# Shaping a nanobody against the molybdopterin synthase sulfur carrier subunit

The nanobody covers a strand edge, a neighboring helix and the loop at that helix's end on its target, the molybdopterin synthase sulfur carrier subunit. None of these binders was made or tested; all structures and binding effects are predictions.

Target sequence: MTVRVLAFARLRELLGFGERRVGIAEPATIDGLWDLLAAASPQLAPLRASTRFARNGELVPSATALRDGDEIALMPPVGGG

Starting nanobody: QVQLVESGGGLVQAGGSLRLSCAASGFTLSTGYTGWYRQAPGKQRELVAAIIADLGTIYADFVEGRFTISRGNAKNTVYLQMNSLSVEDTAVYYCATRDIYDIENLYPYWGQGTQVTVSS

Predicted complex (target, then binder):
């Protein structure tokens, strides 16, 4: 399946993109997507606990299942800390 | 000893297709990160596509559905099928691979590259 990944702020900087198509094997969750991205960009690993996820515009838990064509936003903490 | 051998490059007319191969010895590609990168003269090297173990694939935005990365496990080879080529795709294409579980050594093994030239 293919999902569209949107990255913001620090995550965008570490990934080197703000938007990218990602192919992932079924069945997959947002956790599985994160593991794929962190395998490709190991500097992401320390940021897992502080990252929030939106699926098609709605905040969701990382265990949420992915569907083909989903848009997944990787969101750093609000308020810039 | 890890060796990566790229092949399949060459001269092709715009609109044409090429299939690049990256054959590995001394490393099992099915459990690693393998990426195709390209570098045009005067430009920085950039990711084209990657296949990450059995987790998934990543494509650069400029690919726009024209290229497909795949892996033949029996031949321990990663492929890049490139369709609808344009002059902007002219570059040296490199494959690189690394162990996704070795966090102490993030530097990948690199092939020597294969030239792709797209004529108008």
């Amino acid at each position: 399946m293919t999902v569209r990944v949107l990255a913001f702020a620090r995550l965008r900087e570490l990934l080197g993109f703000g938007e990218r198509r990602v192919g992932i094997a079924e069945p997959a969750t947002i956790d599985g997507l994160w593991d794929l991205l962190a395998a490709a960009s190991p500097q992401l690993a320390p940021l897992r606990a502080s990252t929030r996820f939106a699926r098609n515009g709605e905040l969701v838990p990382s265990a949420t299942a992915l569907r083909d064509g989903d848009e997944i936003a990787l969101m750093p903490p609000v308020g810039g800390g | 000893q890890v060796q990566l051998v790229e092949s399949g490059g060459g001269l092709v007319q715009a609109g044409g297709s090429l299939r690049l191969s990256c054959a590995a010895s001394g490393f099992t590609l099915s459990t690693g990160y393998t990426g195709w990168y390209r570098q045009a003269p005067g430009k920085q090297r950039e990711l084209v596509a990657a296949i990450i173990a059995d987790l998934g694939t990543i494509y650069a935005d400029f690919v726009e559905g024209r290229f497909t990365i795949s892996r033949g496990n029996a031949k321990n080879t990663v492929y890049l099928q490139m369709n609808s080529l344009s002059v902007e795709d002219t570059a040296v294409y490199y494959c690189a691979t690394r162990d996704i579980y070795d966090i102490e050594n993030l530097y990948p093994y690199w092939g020597q590259g294969t030239q792709v030239t797209v004529s108008s």

Numbering is sequential along each chain, without an antibody scheme. Each step makes its swaps in the best design so far, and all swapped residues belong to the binder.

## CDR2 and the flank of CDR3

Binder Tyr59 forms a backbone-to-backbone hydrogen bond with target Arg21, while Pro108 has no steady target contact. Would p.Tyr59Thr with p.Pro108Leu make the binder better? Probably, yes, by a wide margin, and both swaps are carried forward. Thr59 keeps the bond, Leu108 finds no steady partner, and binder Ile58 loses contact with target Val22. These contacts do not explain the gain, and neither swap can take sole credit.

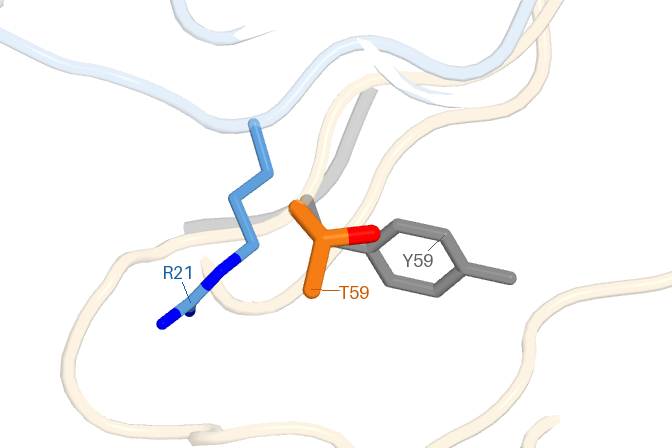
The p.Tyr59Thr swap, with the old side chain gray, the new one orange and target Arg21 blue. Only one of the repeated predictions is pictured each time, with dashes for its possible hydrogen bonds; a bond that most other predictions lack is treated as absent in the text.

Leu55 rests on target Leu36, and Thr57 pairs its backbone with target Gly23. How does p.Leu55Val with p.Thr57Ser rate? Very harmful, most likely. The binder cannot be placed reliably. Each side chain loses a carbon, which may reduce packing, but their effects cannot be separated.

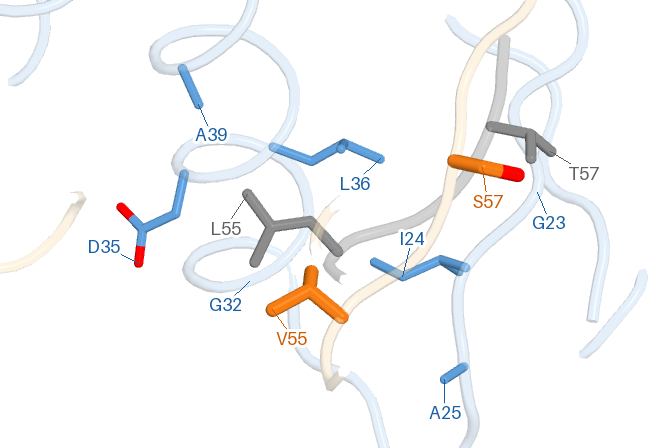
The p.Leu55Val and p.Thr57Ser swaps near target Gly23 and Leu36.

Leu106 lies against target Pro42 and Gln43. Is p.Leu106Arg an upgrade or a downgrade for binding? A predicted downgrade. Arginine makes no lasting contact, suggesting that the nonpolar proline ring suits leucine better than a long, charged side chain.

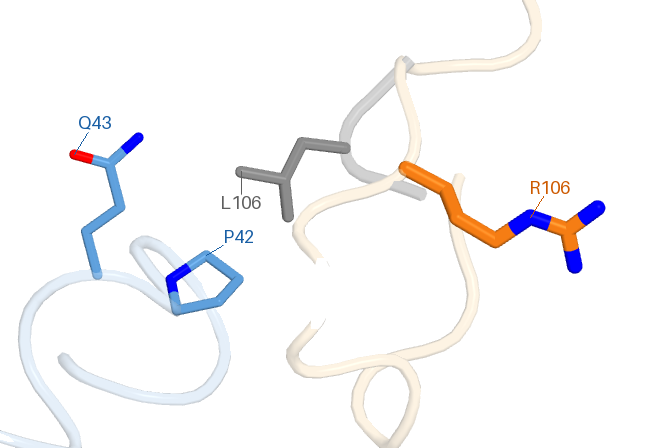
The p.Leu106Arg swap beside target Pro42 and Gln43.

Leu55 touches target Leu36, while Thr59 bonds to the backbone of target Arg21. Does p.Leu55Asn with p.Thr59Asp give tighter binding than the best design so far? No; predicted binding is much weaker. No dependable complex emerges. A polar amide may sit poorly against the target leucine, though the aspartate could also contribute.

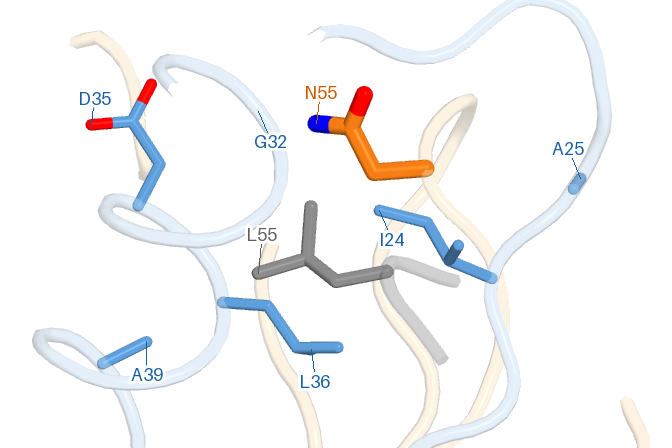
The p.Leu55Asn swap near target Asp35, Leu36 and Ala39.

Tyr101 has no regular partner on the target. Does p.Tyr101Glu weaken binding? No, modelled binding looks unaffected, and tyrosine stays. Glutamate also makes no steady contact, which probably explains the tolerance.

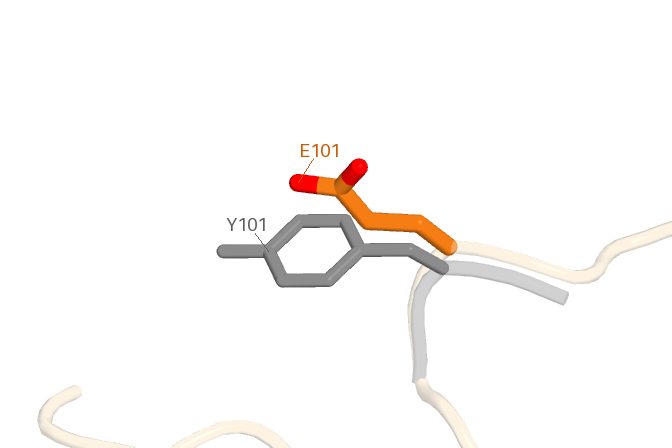
The p.Tyr101Glu swap, with no target residue near enough to draw.

## Along the target strand

Thr59 meets target Arg21 backbone to backbone. Is p.Thr59Arg an upgrade? No, more of a predicted sidegrade, so it is not kept. The new arginine preserves the bond and leans on target Arg21, but brings two positive charges together. Packing and repulsion may cancel.

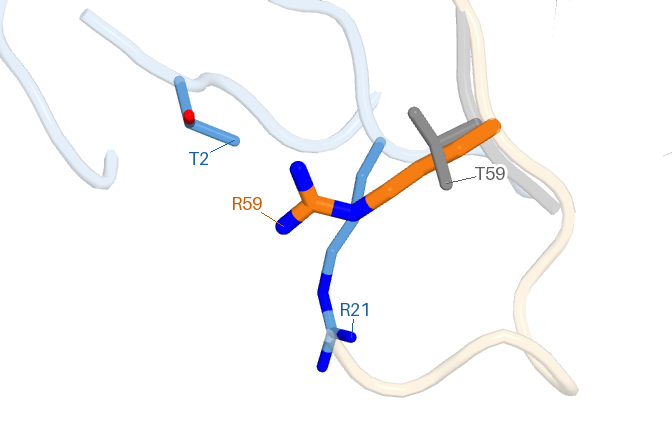
The p.Thr59Arg swap with target Thr2 and Arg21.

Ile58 touches both Arg20 on the target strand and Leu36 on the target helix. Would p.Ile58Val make the binder better? Probably not; it looks far worse. Valine keeps only the strand contact. Elsewhere, binder Ile52 gains target Ala40 and binder Leu106 loses target Gln43. Isoleucine's extra carbon seems necessary to span strand and helix.

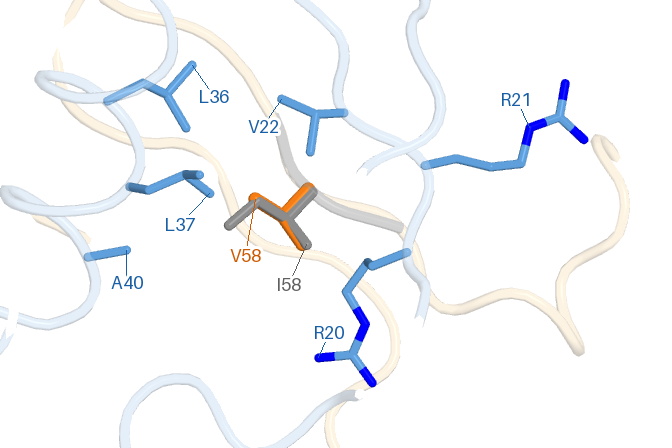
The p.Ile58Val swap among target Arg20, Val22 and Leu36.

How does p.Thr59Glu rate, at the threonine whose backbone bonds to target Arg21? Neutral, most likely, and threonine stays. Glutamate retains the bond, packs against that arginine and forms a salt bridge with it, while binder Leu106 loses target Gln43. The bridge may barely repay the cost of drawing its charges away from water.

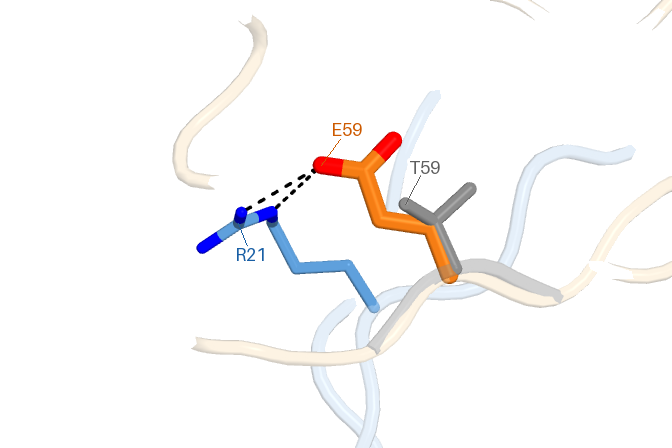
The p.Thr59Glu swap beside target Arg21.

Thr59 still pairs with target Arg21, and Tyr107 has no steady target contact. Is p.Thr59Tyr with p.Tyr107Glu an upgrade or a downgrade? A downgrade, by prediction. The backbone bond persists and Glu107 finds no partner. Binder Ile58 regains target Val22, while binder Leu106 loses target Gln43. Restoring tyrosine may undo some of the first step's gain, but the glutamate could equally be responsible.

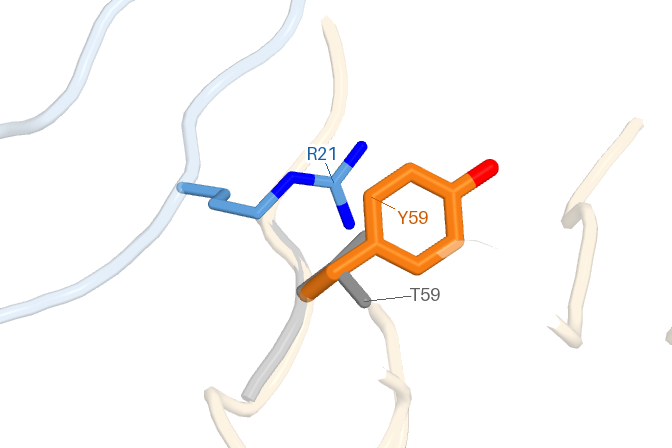
The p.Thr59Tyr swap beside target Arg21.

## The helix face and its seam with the strand

Ile100 sits against target Ala39. Does the p.Ile100Glu variant bind more tightly? No; binding is expected to be far weaker. Its placement becomes uncertain, plausibly because the alanine's methyl group offers nothing to stabilize a charge.

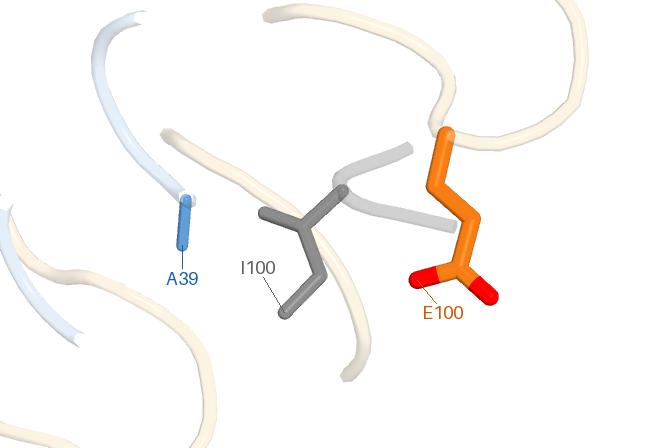
The p.Ile100Glu swap next to target Ala39.

Gly56 just grazes target Gly23 and Leu36, while Ile100 covers target Ala39. Does p.Gly56Arg with p.Ile100Leu weaken binding? Yes, severely, in the prediction. No convincing arrangement is found. Arginine may crowd the space around glycine, or leucine's different branching may fit poorly; this step cannot distinguish the two.

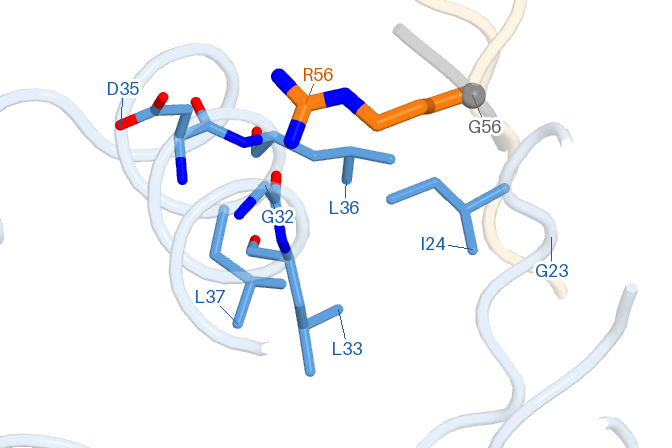
The p.Gly56Arg swap, laid onto the earlier design's pose, near target Gly23 and Leu36.

Ile58 spans target Arg20 and Leu36. Is p.Ile58Asp an upgrade? No, a steep predicted downgrade. The binder has no reliable position on the target. Despite the nearby arginine, a short, charged side chain probably cannot replace the nonpolar packing.

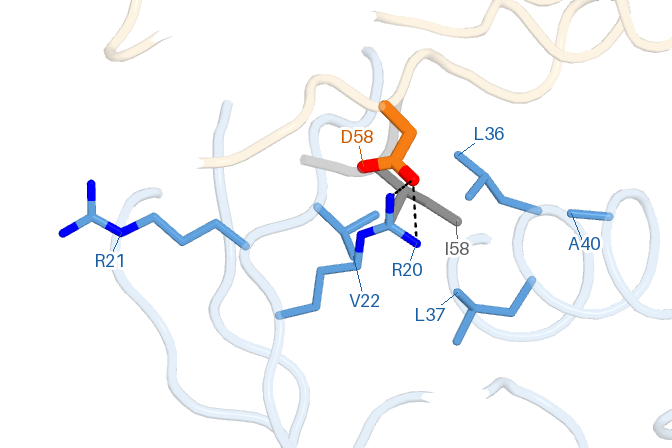
The p.Ile58Asp swap near target Arg20, Val22 and Leu36.

Would p.Ile58Asn, at the same contact with target Arg20 and Leu36, make the binder better? Probably not; it looks much worse. The complex is again uncertain. Asparagine is uncharged, so together with valine and aspartate it suggests that this site needs both reach and hydrophobicity.

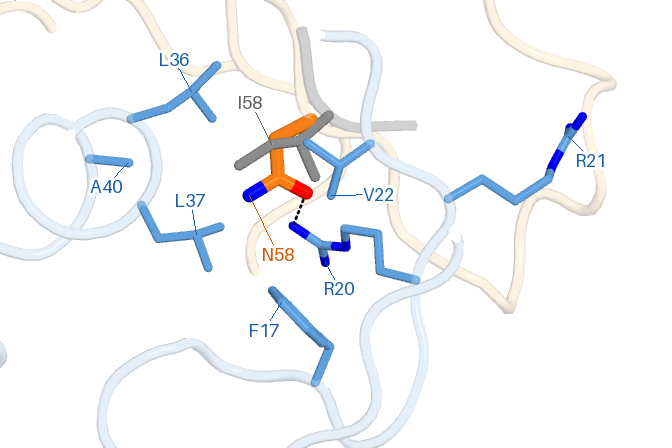
The p.Ile58Asn swap near target Phe17, Arg20 and Leu36.

In the best design so far, Ile52 contacts target Ala39. How does p.Ile52Val rate? Beneficial, most likely, and it is carried forward. Valine touches both Leu36 and Ala39 of the target, perhaps because a smaller side chain settles more easily against the helix. The same trim that hurts at binder position 58 helps here.

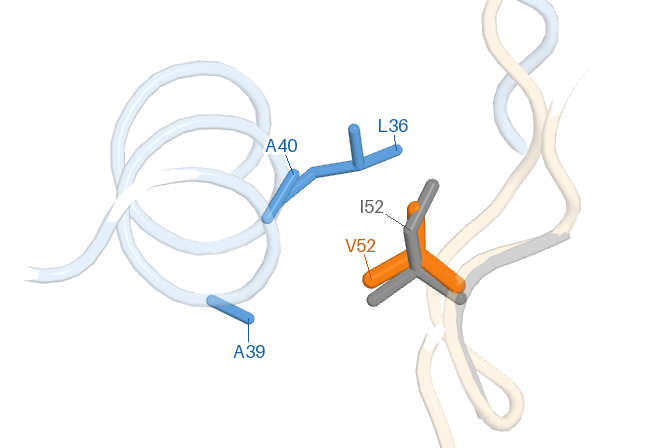
The p.Ile52Val swap with target Leu36, Ala39 and Ala40.

## The strand edge and the helix tip

Thr57 shares a backbone hydrogen bond with target Gly23. Is p.Thr57His an upgrade or a downgrade? A computed downgrade. Histidine keeps the bond and adds packing against the glycine, while binder Ala60 loses target Arg20. The contacts give no clear cause, though beta-branched threonine may better support a strand conformation.

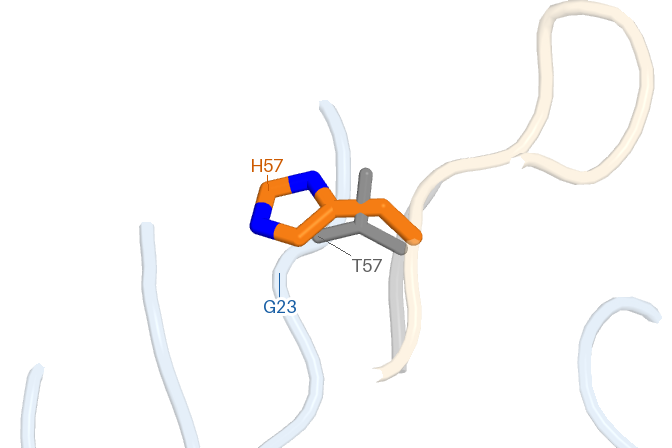
The p.Thr57His swap beside target Gly23.

Arg98 hydrogen-bonds to the backbone of target Ala39 and Ala40 and lies against target Pro42. Does the p.Arg98Tyr variant bind more tightly? No; modelled binding is much weaker. Tyrosine bonds to target Ala39 and touches both it and Pro42, but the Ala40 bond disappears. A hydroxyl probably substitutes poorly for arginine's positive charge and multiple donors, which suit the carbonyls at a helix end.

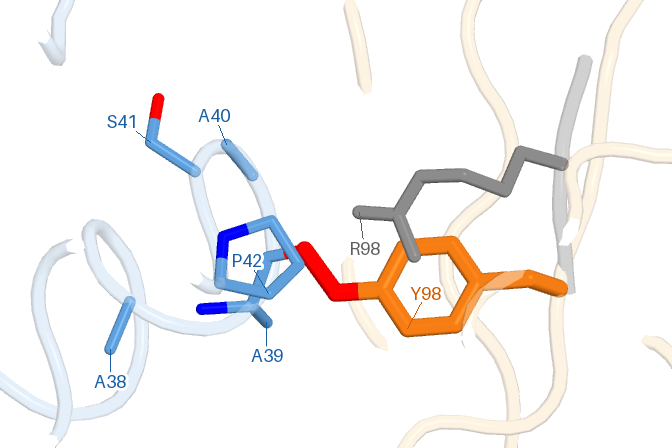
The p.Arg98Tyr swap by target Ala39, Ala40 and Pro42.

Thr59 holds target Arg21 through the backbone. Does p.Thr59Phe weaken binding? No, it is predicted to strengthen it, and the swap is kept. The bond remains, while binder Val52 loses target Leu36 and binder Ala60 loses target Arg20. The ring adds no steady target contact, leaving the gain unexplained.

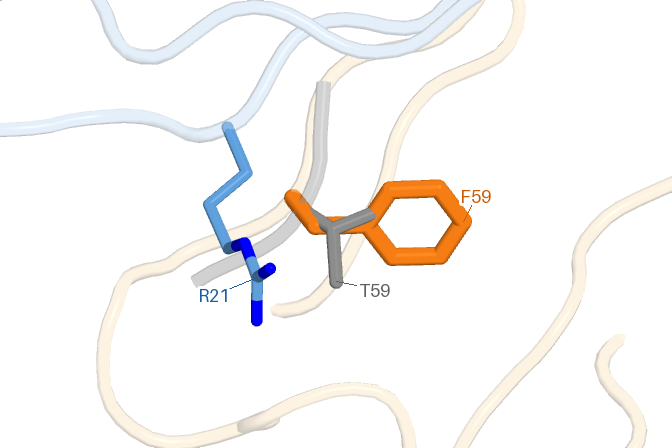
The p.Thr59Phe swap beside target Arg21.

Arg98 now bonds to the backbone of target Ala39 and touches target Pro42. Is p.Arg98Trp an upgrade? No, a large predicted downgrade. Tryptophan rests on target Ala40 and Pro42 but loses the hydrogen bond. As with tyrosine, aromatic packing seems unable to replace arginine's polar interactions.

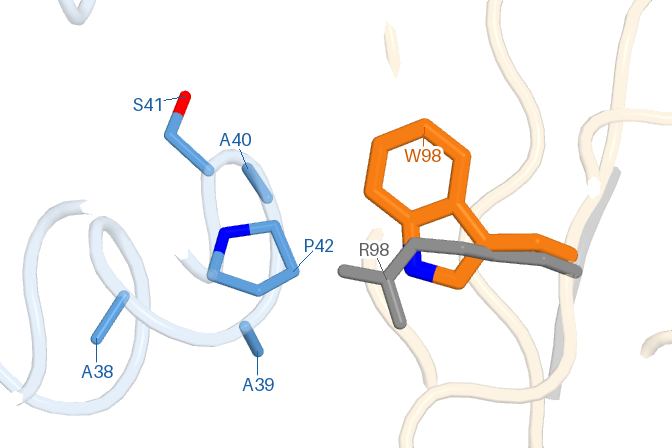
The p.Arg98Trp swap by target Ala39, Ala40 and Pro42.

## The whole interface

The best design overall carries p.Ile52Val, p.Tyr59Phe and p.Pro108Leu. It is predicted to bind far better than the start, and its interface is modelled with confidence.

Final nanobody: QVQLVESGGGLVQAGGSLRLSCAASGFTLSTGYTGWYRQAPGKQRELVAAIVADLGTIFADFVEGRFTISRGNAKNTVYLQMNSLSVEDTAVYYCATRDIYDIENLYLYWGQGTQVTVSS

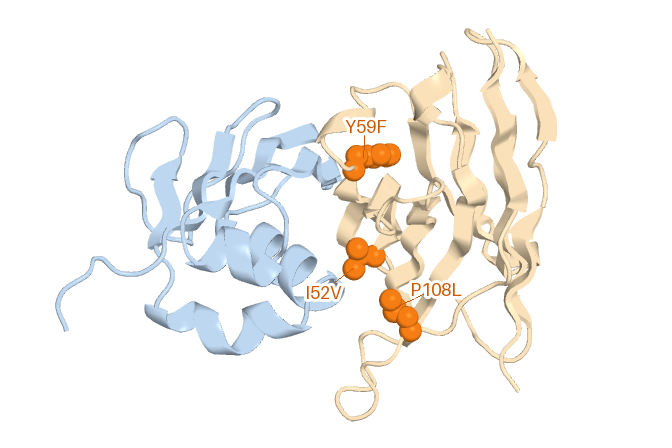
The final complex, with the target pale blue, the binder pale orange and side chains that differ from the start as orange spheres.

The predictions favor a binder that pairs with the target strand and covers the helix with nonpolar side chains. Binder positions 57 and 59 supply backbone bonds to target Gly23 and Arg21. Threonine does best at 57 and phenylalanine at 59, where neither arginine nor glutamate helps. Binder Ile58 should span target Arg20 and Leu36, with compact Val52 and hydrophobic Ile100 over target Ala39. At the helix tip, the favored binder residues are Arg98 for backbone hydrogen bonding and Leu106 against target Pro42.

The predictions discourage shorter or polar residues at binder position 58, glutamate at 100, arginine at 106 and aromatic rings at 98. Keeping binder Leu55 and Gly56 beside target Leu36 also looks prudent, although that evidence comes only from paired swaps.